# Nanobody edits against a JAB domain-containing protein

The target is a JAB domain-containing protein from Anaerolinea.

Target sequence: MRFPEDMVEQILNHMQGNLQEERCGLIGGVNGEAHLFLPITNILHSPTRFRMDASEQWQAFQTFEAQGLELMAIVHSHPNGPSVPSPTDLAEFAYPGVLYLIAAPTAEGWQLRGFWLDEGQIREEGLEISRNASS

Starting nanobody, numbered sequentially along the chain: QVQLQESGGGLVQAGGSLRLSCAASGISIRGNFMAWYRQTPGKQRERIAIIDVGGYAAYVDSVKGRFTISRDDAKNTMYLQMNSLIPEDTAVYYCNLLAFIRGRMKQFWGRGTQVTVSS

All structures and binding effects here come from computation, not from measurement.

## The target's helix and the binder's loops

Relative to the starting design, is the Met34→Val/Ile50→Gln/Asn96→Met variant a tighter or a looser binder? Much looser, by prediction. Originally, Ile50 in CDR2 rests against the target's helical Ala54 and Trp58, Asn96 in CDR3 also meets Trp58, and Met34 in CDR1 only grazes it. The variant has no reliable modelled pose. A polar glutamine may suit this greasy patch poorly, but the three edits cannot be separated, and none is kept.

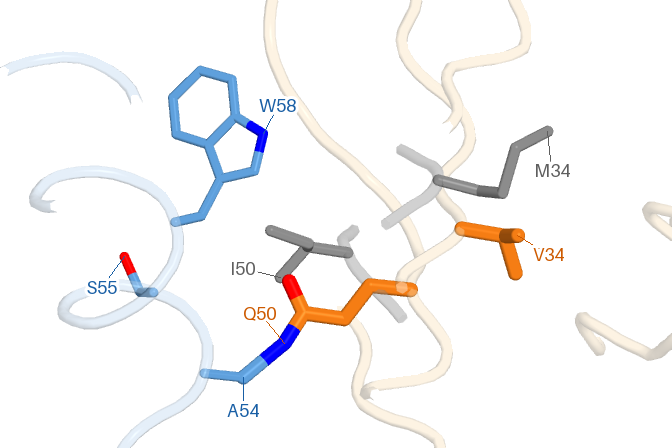
Ile50→Gln and Met34→Val near target Ala54, Ser55 and Trp58, with old side chains gray, new ones orange and target residues blue. Here and below, any dashes link polar atoms that lie close in one sampled model; the text goes by what most predictions agree on, which may be fewer bonds.

Should Phe33→His/Phe100→Trp be avoided? Yes, predicted binding drops. Phe33 in CDR1 lies against target Gln57, Trp58 and Phe61, and Phe100 in CDR3 against target Phe61, Leu71 and Tyr95. Histidine is more polar and tryptophan bulkier, so either could disturb this packing, though the new pose is too uncertain to tell. The starting design stays.

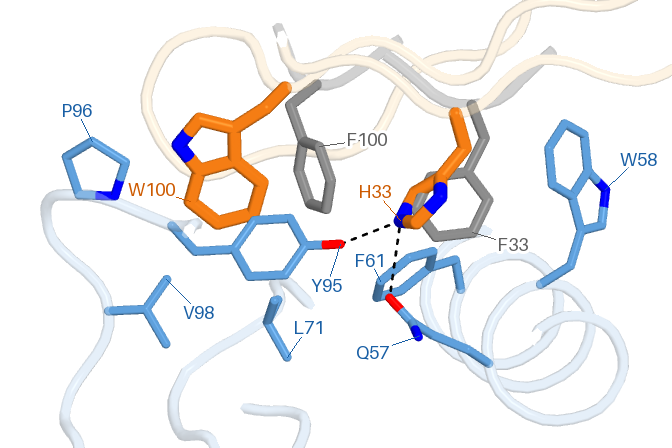
Phe33→His and Phe100→Trp with target Gln57, Trp58, Phe61, Leu71 and Tyr95.

What consequence does Phe100→Leu/Gln107→Glu in CDR3 have for binding? It is predicted to become stronger. Leu100 keeps target Tyr95 but gives up Phe61 and Leu71. Glu107 brushes target Trp58 and Gln62 as glutamine did, but no longer Glu65. These reduced contacts do not explain the gain, and neither edit can take sole credit. Both are carried forward.

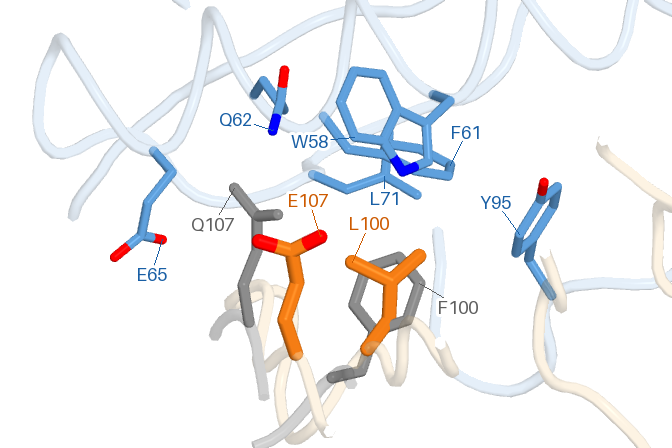
Phe100→Leu and Gln107→Glu with target Trp58, Phe61, Gln62, Glu65, Leu71 and Tyr95.

If Arg104→Lys/Met105→Asp were made in CDR3, would you call the result a stronger or weaker binder? Far weaker, according to the model. In the best design so far, Arg104 forms a salt bridge with target Glu65 and lies against Glu70, while Met105 covers target Phe61. No dependable pose emerges for the variant. Lysine preserves the positive charge, but aspartate would bring a negative one to an aromatic surface near acidic residues, a plausible but unproven cause. Both edits are dropped.

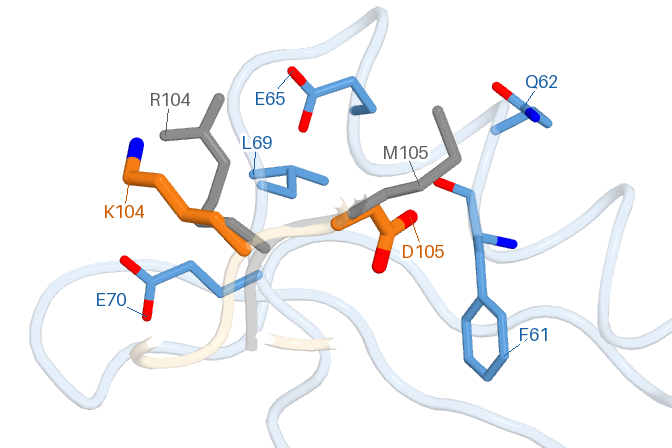
Arg104→Lys and Met105→Asp with target Phe61, Gln62, Glu65 and Glu70.

## The Arg51 loop and the Trp58–Phe61 face

Is the Gly54→Arg variant, edited in CDR2, a gain or a loss for binding? Seemingly neither; the prediction is a wash. Glycine only skims target Arg51, whereas arginine reaches target Glu92 and hydrogen-bonds to the backbone of Ala91, Glu92 and Phe93. The cost of immobilizing a long side chain and stripping away its water may cancel these bonds. Gly54 stays.

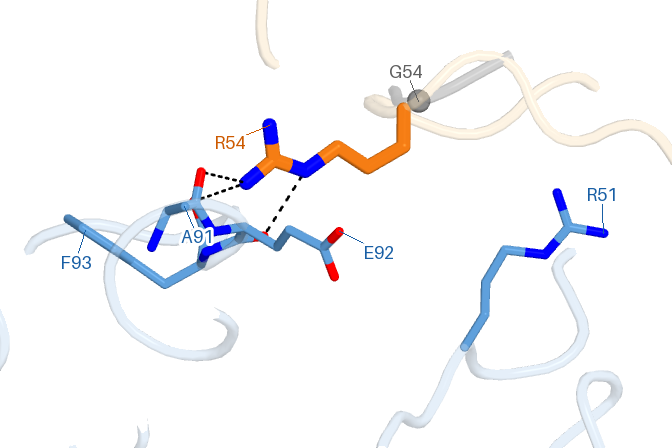
Gly54→Arg with target Arg51, Ala91, Glu92 and Phe93.

What is the verdict on Leu100→Phe/Arg102→Ile in CDR3: a help, a hindrance, or neither? A predicted hindrance. Phenylalanine regains target Phe61 and Leu71 alongside Tyr95, and binder Asp52 picks up a salt bridge with target Arg51. Residue 102 scarcely reaches target Glu70 in either form. The added contacts do not account for the loss. Leucine may fit position 100 better, or removing a positive charge near Glu70 may hurt. Neither edit is kept.

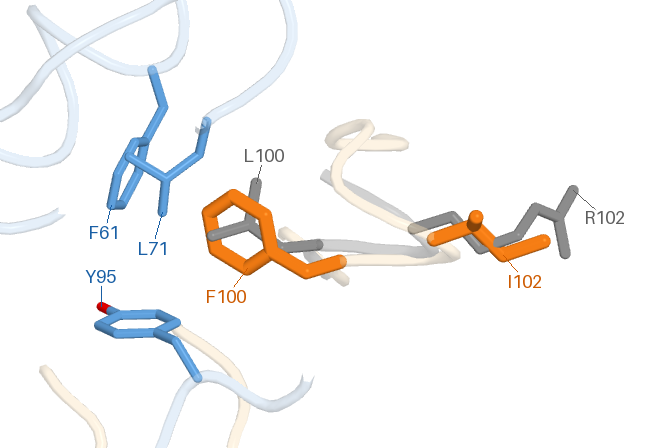
Leu100→Phe and Arg102→Ile with target Phe61, Leu71 and Tyr95.

Relative to the best design so far, does Leu98→Val in CDR3 bind more tightly or more loosely? Neither; predicted affinity is about the same. Leucine sits against target Trp58 and Phe61, while the shorter valine only grazes Trp58, and binder Phe33 gains contact with target Tyr95. Leucine's packing thus appears dispensable. With no gain, valine is not adopted.

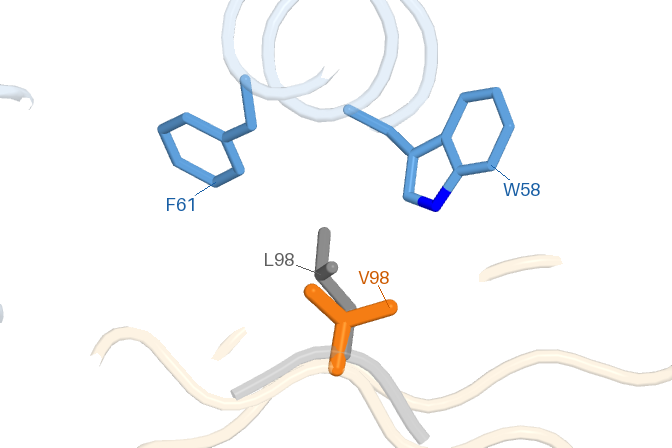
Leu98→Val with target Trp58 and Phe61.

Should Tyr56→Trp in CDR2 be avoided? Not necessarily; it is predicted to be neutral. Tyrosine leans on target Arg51. The larger ring also reaches Ile43 and Leu44, and binder Tyr37 comes against target Trp58. Extra surface on these target loops seems to add little, so Tyr56 remains.

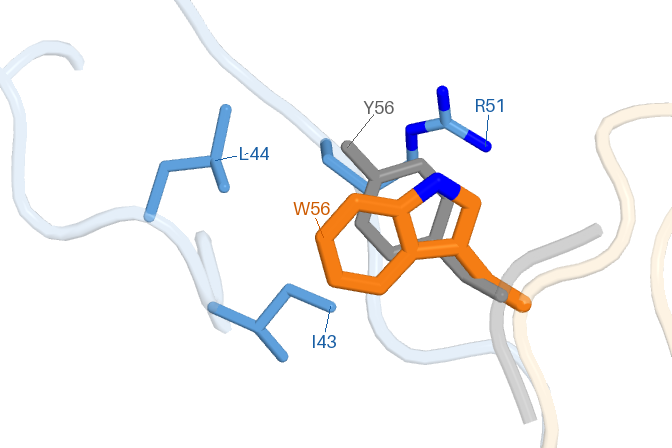
Tyr56→Trp with target Ile43, Leu44 and Arg51.

What does Leu98→Gly do to binding? Modelled binding becomes stronger. Glycine gives up leucine's packing on target Trp58 and Phe61, retaining only a slight touch on Trp58, but binder Met105 and Glu107 now settle against that tryptophan. Removing the side chain may give CDR3 room or flexibility to close over the helix, which valine's branched side chain would not. Gly98 is carried forward.

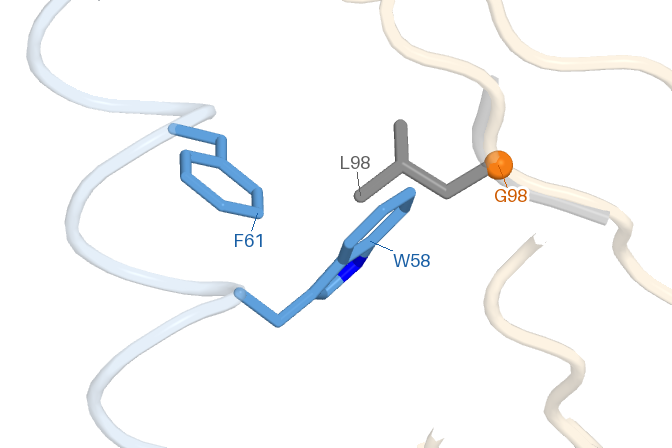
Leu98→Gly with target Trp58 and Phe61.

With Tyr56→Asp, would the binder be stronger or weaker? Neither; it is expected to be comparable. Tyrosine here contacts target Ile43 and Arg51. Aspartate loses Ile43 but forms a salt bridge with Arg51, and binder Asp52 gains contact with target Ala54. Charge pairing seems to substitute for ring packing, making this a tolerant position. Tyr56 is retained.

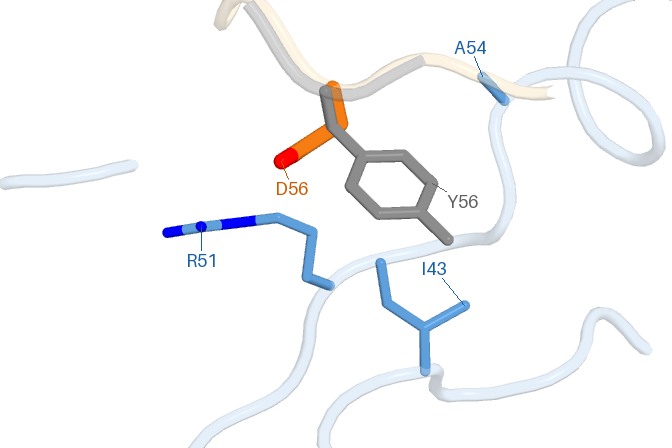
Tyr56→Asp with target Ile43, Arg51 and Ala54.

## From Ala54 to the Glu70–Leu71 strand

Is the Ile50→Gly/Asp52→Trp/Gly103→Arg variant a gain or a loss? A large predicted loss. In CDR2, Gly50 surrenders isoleucine's hold on target Ala54, Ser55 and Trp58, while Trp52 lies against Ala54 and Gln57, where aspartate only skimmed Arg51 and Ala54. In CDR3, Arg103 preserves the backbone hydrogen bond to target Leu71 and adds a salt bridge with Glu70.

Elsewhere, binder Leu100 shifts from target Phe61 to Leu71, binder Phe33 leaves Ala54, and binder Met105 leaves Gln62. The gap at position 50 may outweigh the new contacts, although no edit is isolated. All three are discarded.

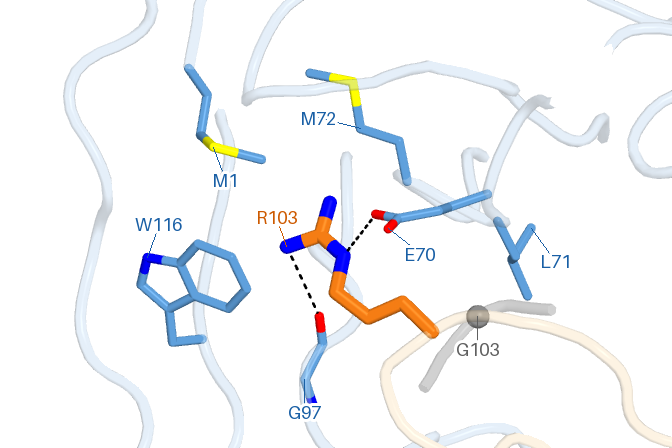
Gly103→Arg with target Glu70, Leu71, Met72 and Gly97.

Is Met105→Pro a help, a hindrance, or neither? A help, in the model. Proline keeps methionine's contacts with target Trp58, Phe61 and Gln62 and extends to Glu65. Its nonpolar ring suits the aromatic face of the helix, and its restricted backbone may hold CDR3 in a favorable shape. Pro105 is carried forward.

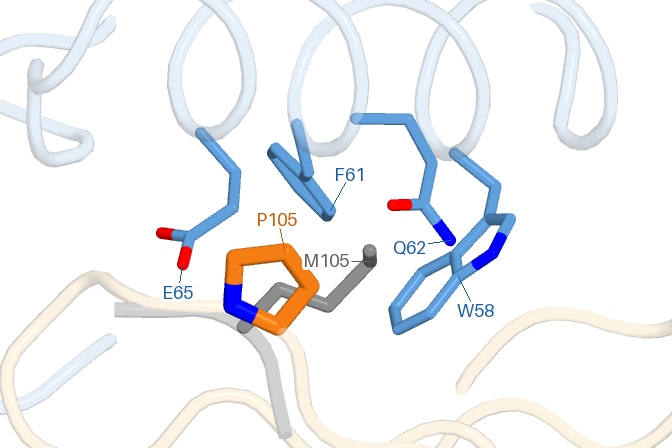
Met105→Pro with target Trp58, Phe61, Gln62 and Glu65.

Is Tyr56→Thr/Gly98→Leu/Glu107→Ser tighter or looser than the best design so far? Looser, as computed. Thr56 loses target Ile43 and Arg51 and merely brushes Ala54. Leu98 again covers target Trp58 and Phe61, and Ser107 trades packing on Trp58 for hydrogen bonds to Gln62 and Glu65.

Binder Tyr37 and Arg47 gain contact with Trp58, but binder Pro105 loses Trp58 and Glu65, and binder Arg104 exchanges its Glu65 salt bridge for a hydrogen bond to the backbone of target Gly68. This fits the idea that leucine at 98 crowds CDR3, though the other edits may contribute. None is kept.

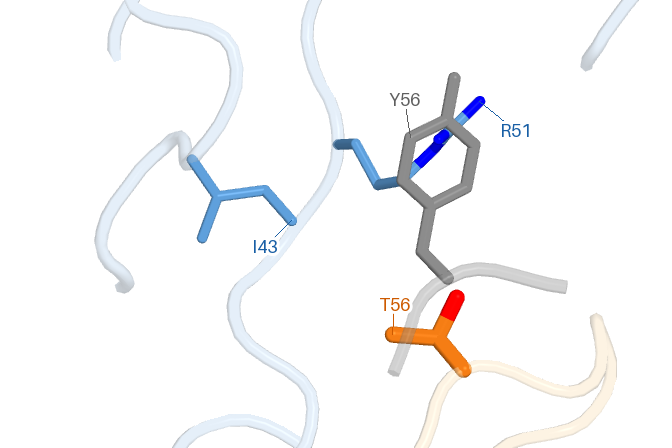
Tyr56→Thr with target Ile43 and Arg51.

Should Ile50→Leu/Ala99→Leu/Leu100→Gln be avoided? Yes, predicted binding falls sharply. Leu50 still meets target Ala54 and Ser55 but misses Trp58. Residue 99 in CDR3 hardly touches Trp58 before or after, and polar Gln100 keeps target Phe61 but loses Tyr95. Binder Gly103 also loses its backbone bond to target Leu71, and binder Arg104 leaves Glu70. Poorer nonpolar packing at 50, 100 or both may unseat the loop. The edits are dropped.

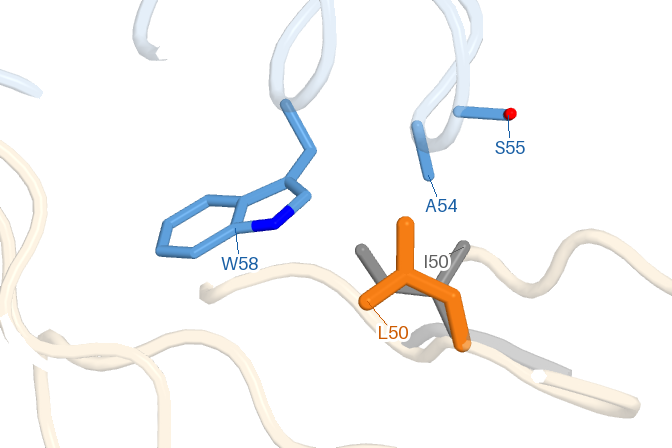
Ile50→Leu with target Ala54, Ser55 and Trp58.

What consequence does Ile50→Thr have on its own? Binding is predicted to become much weaker. Threonine is branched like isoleucine but smaller and polar, and it replaces packing on target Ala54, Ser55 and Trp58 with a faint touch on Ala54. Again the bond from binder Gly103 to target Leu71 disappears, as does the contact of binder Arg104 with Glu70. Ile50 therefore appears to seat the whole nanobody, consistent with the large losses in every variant that replaces it. It stays.

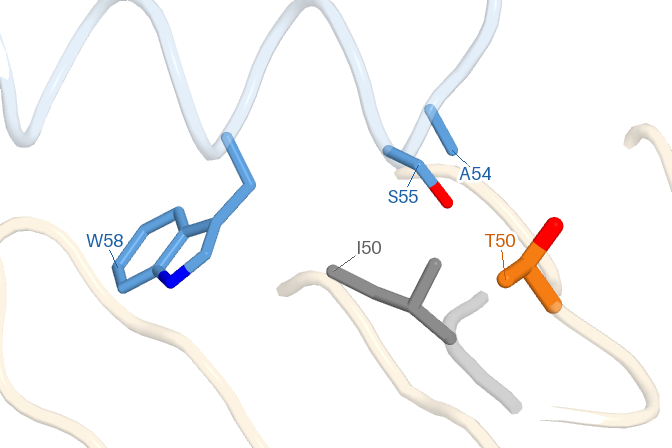
Ile50→Thr with target Ala54, Ser55 and Trp58.

Would Gly54→Asp/Ala99→Lys/Gly103→Arg give a stronger or weaker binder? Stronger, by prediction. Asp54 forms a salt bridge with target Arg51, where glycine has no lasting contact. Lys99, like alanine, only grazes target Trp58. Arg103 keeps the backbone bond to target Leu71, lies along Glu70, Leu71 and Val98, and pairs with Glu70's charge.

Complementary charges plausibly explain the gain, but no edit is isolated. Arg103 also appears in an earlier, much poorer variant, so it evidently cannot offset replacing Ile50 and Asp52 as that variant does. All three edits are kept.

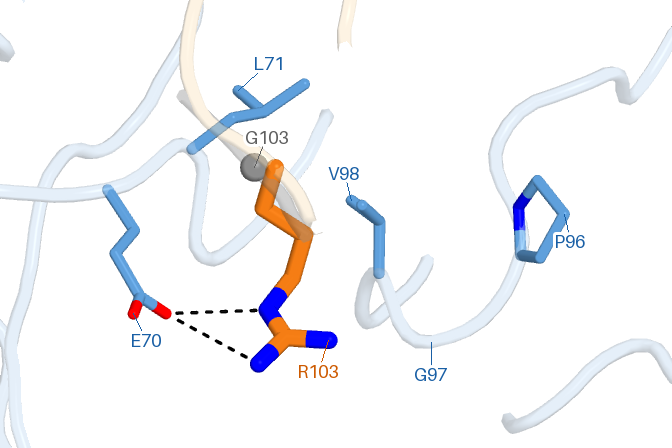
Gly103→Arg with target Glu70, Leu71, Pro96, Gly97 and Val98.

## What this target wants from a binder

The best design overall carries Gly54→Asp/Leu98→Gly/Ala99→Lys/Phe100→Leu/Gly103→Arg/Met105→Pro/Gln107→Glu. It has a confidently modelled interface and is predicted to bind far better than the start.

Final sequence: QVQLQESGGGLVQAGGSLRLSCAASGISIRGNFMAWYRQTPGKQRERIAIIDVDGYAAYVDSVKGRFTISRDDAKNTMYLQMNSLIPEDTAVYYCNLGKLIRRRPKEFWGRGTQVTVSS

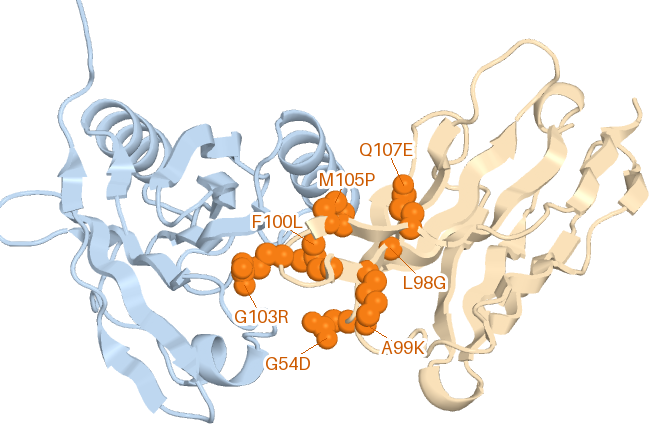
The whole final complex, with the target pale blue, the binder pale orange and side chains that differ from the start as orange spheres.

The predictions favor close nonpolar packing on the target's helix around Ala54, Trp58 and Phe61. On the binder, Ile50 has the clearest support, joined by Phe33, a compact proline at 105 and leucine at 100, which also reaches target Tyr95. Position 98 does best with no side chain, apparently letting residues 105 and 107 approach Trp58.

Around this patch, the favored design matches the target's charges. Binder Asp52 and Asp54 pair with target Arg51, while binder Arg103 and Arg104 pair with target Glu70 and Glu65, and residue 103 bonds to the backbone of target Leu71. Binder Glu107 and framework Arg47 hydrogen-bond to target Gln62 and Ser55, respectively. These polar contributions are not tested singly. Binder position 56 accepts either an aromatic ring or aspartate beside Arg51.

Above all, the predictions argue against replacing Ile50, and they disfavor filling position 98. Less certainly, because the evidence comes from combined edits, they discourage histidine at 33, aspartate at 105, and larger or polar residues at 100. Added contacts alone are a poor guide, since several variants gain them without any predicted improvement.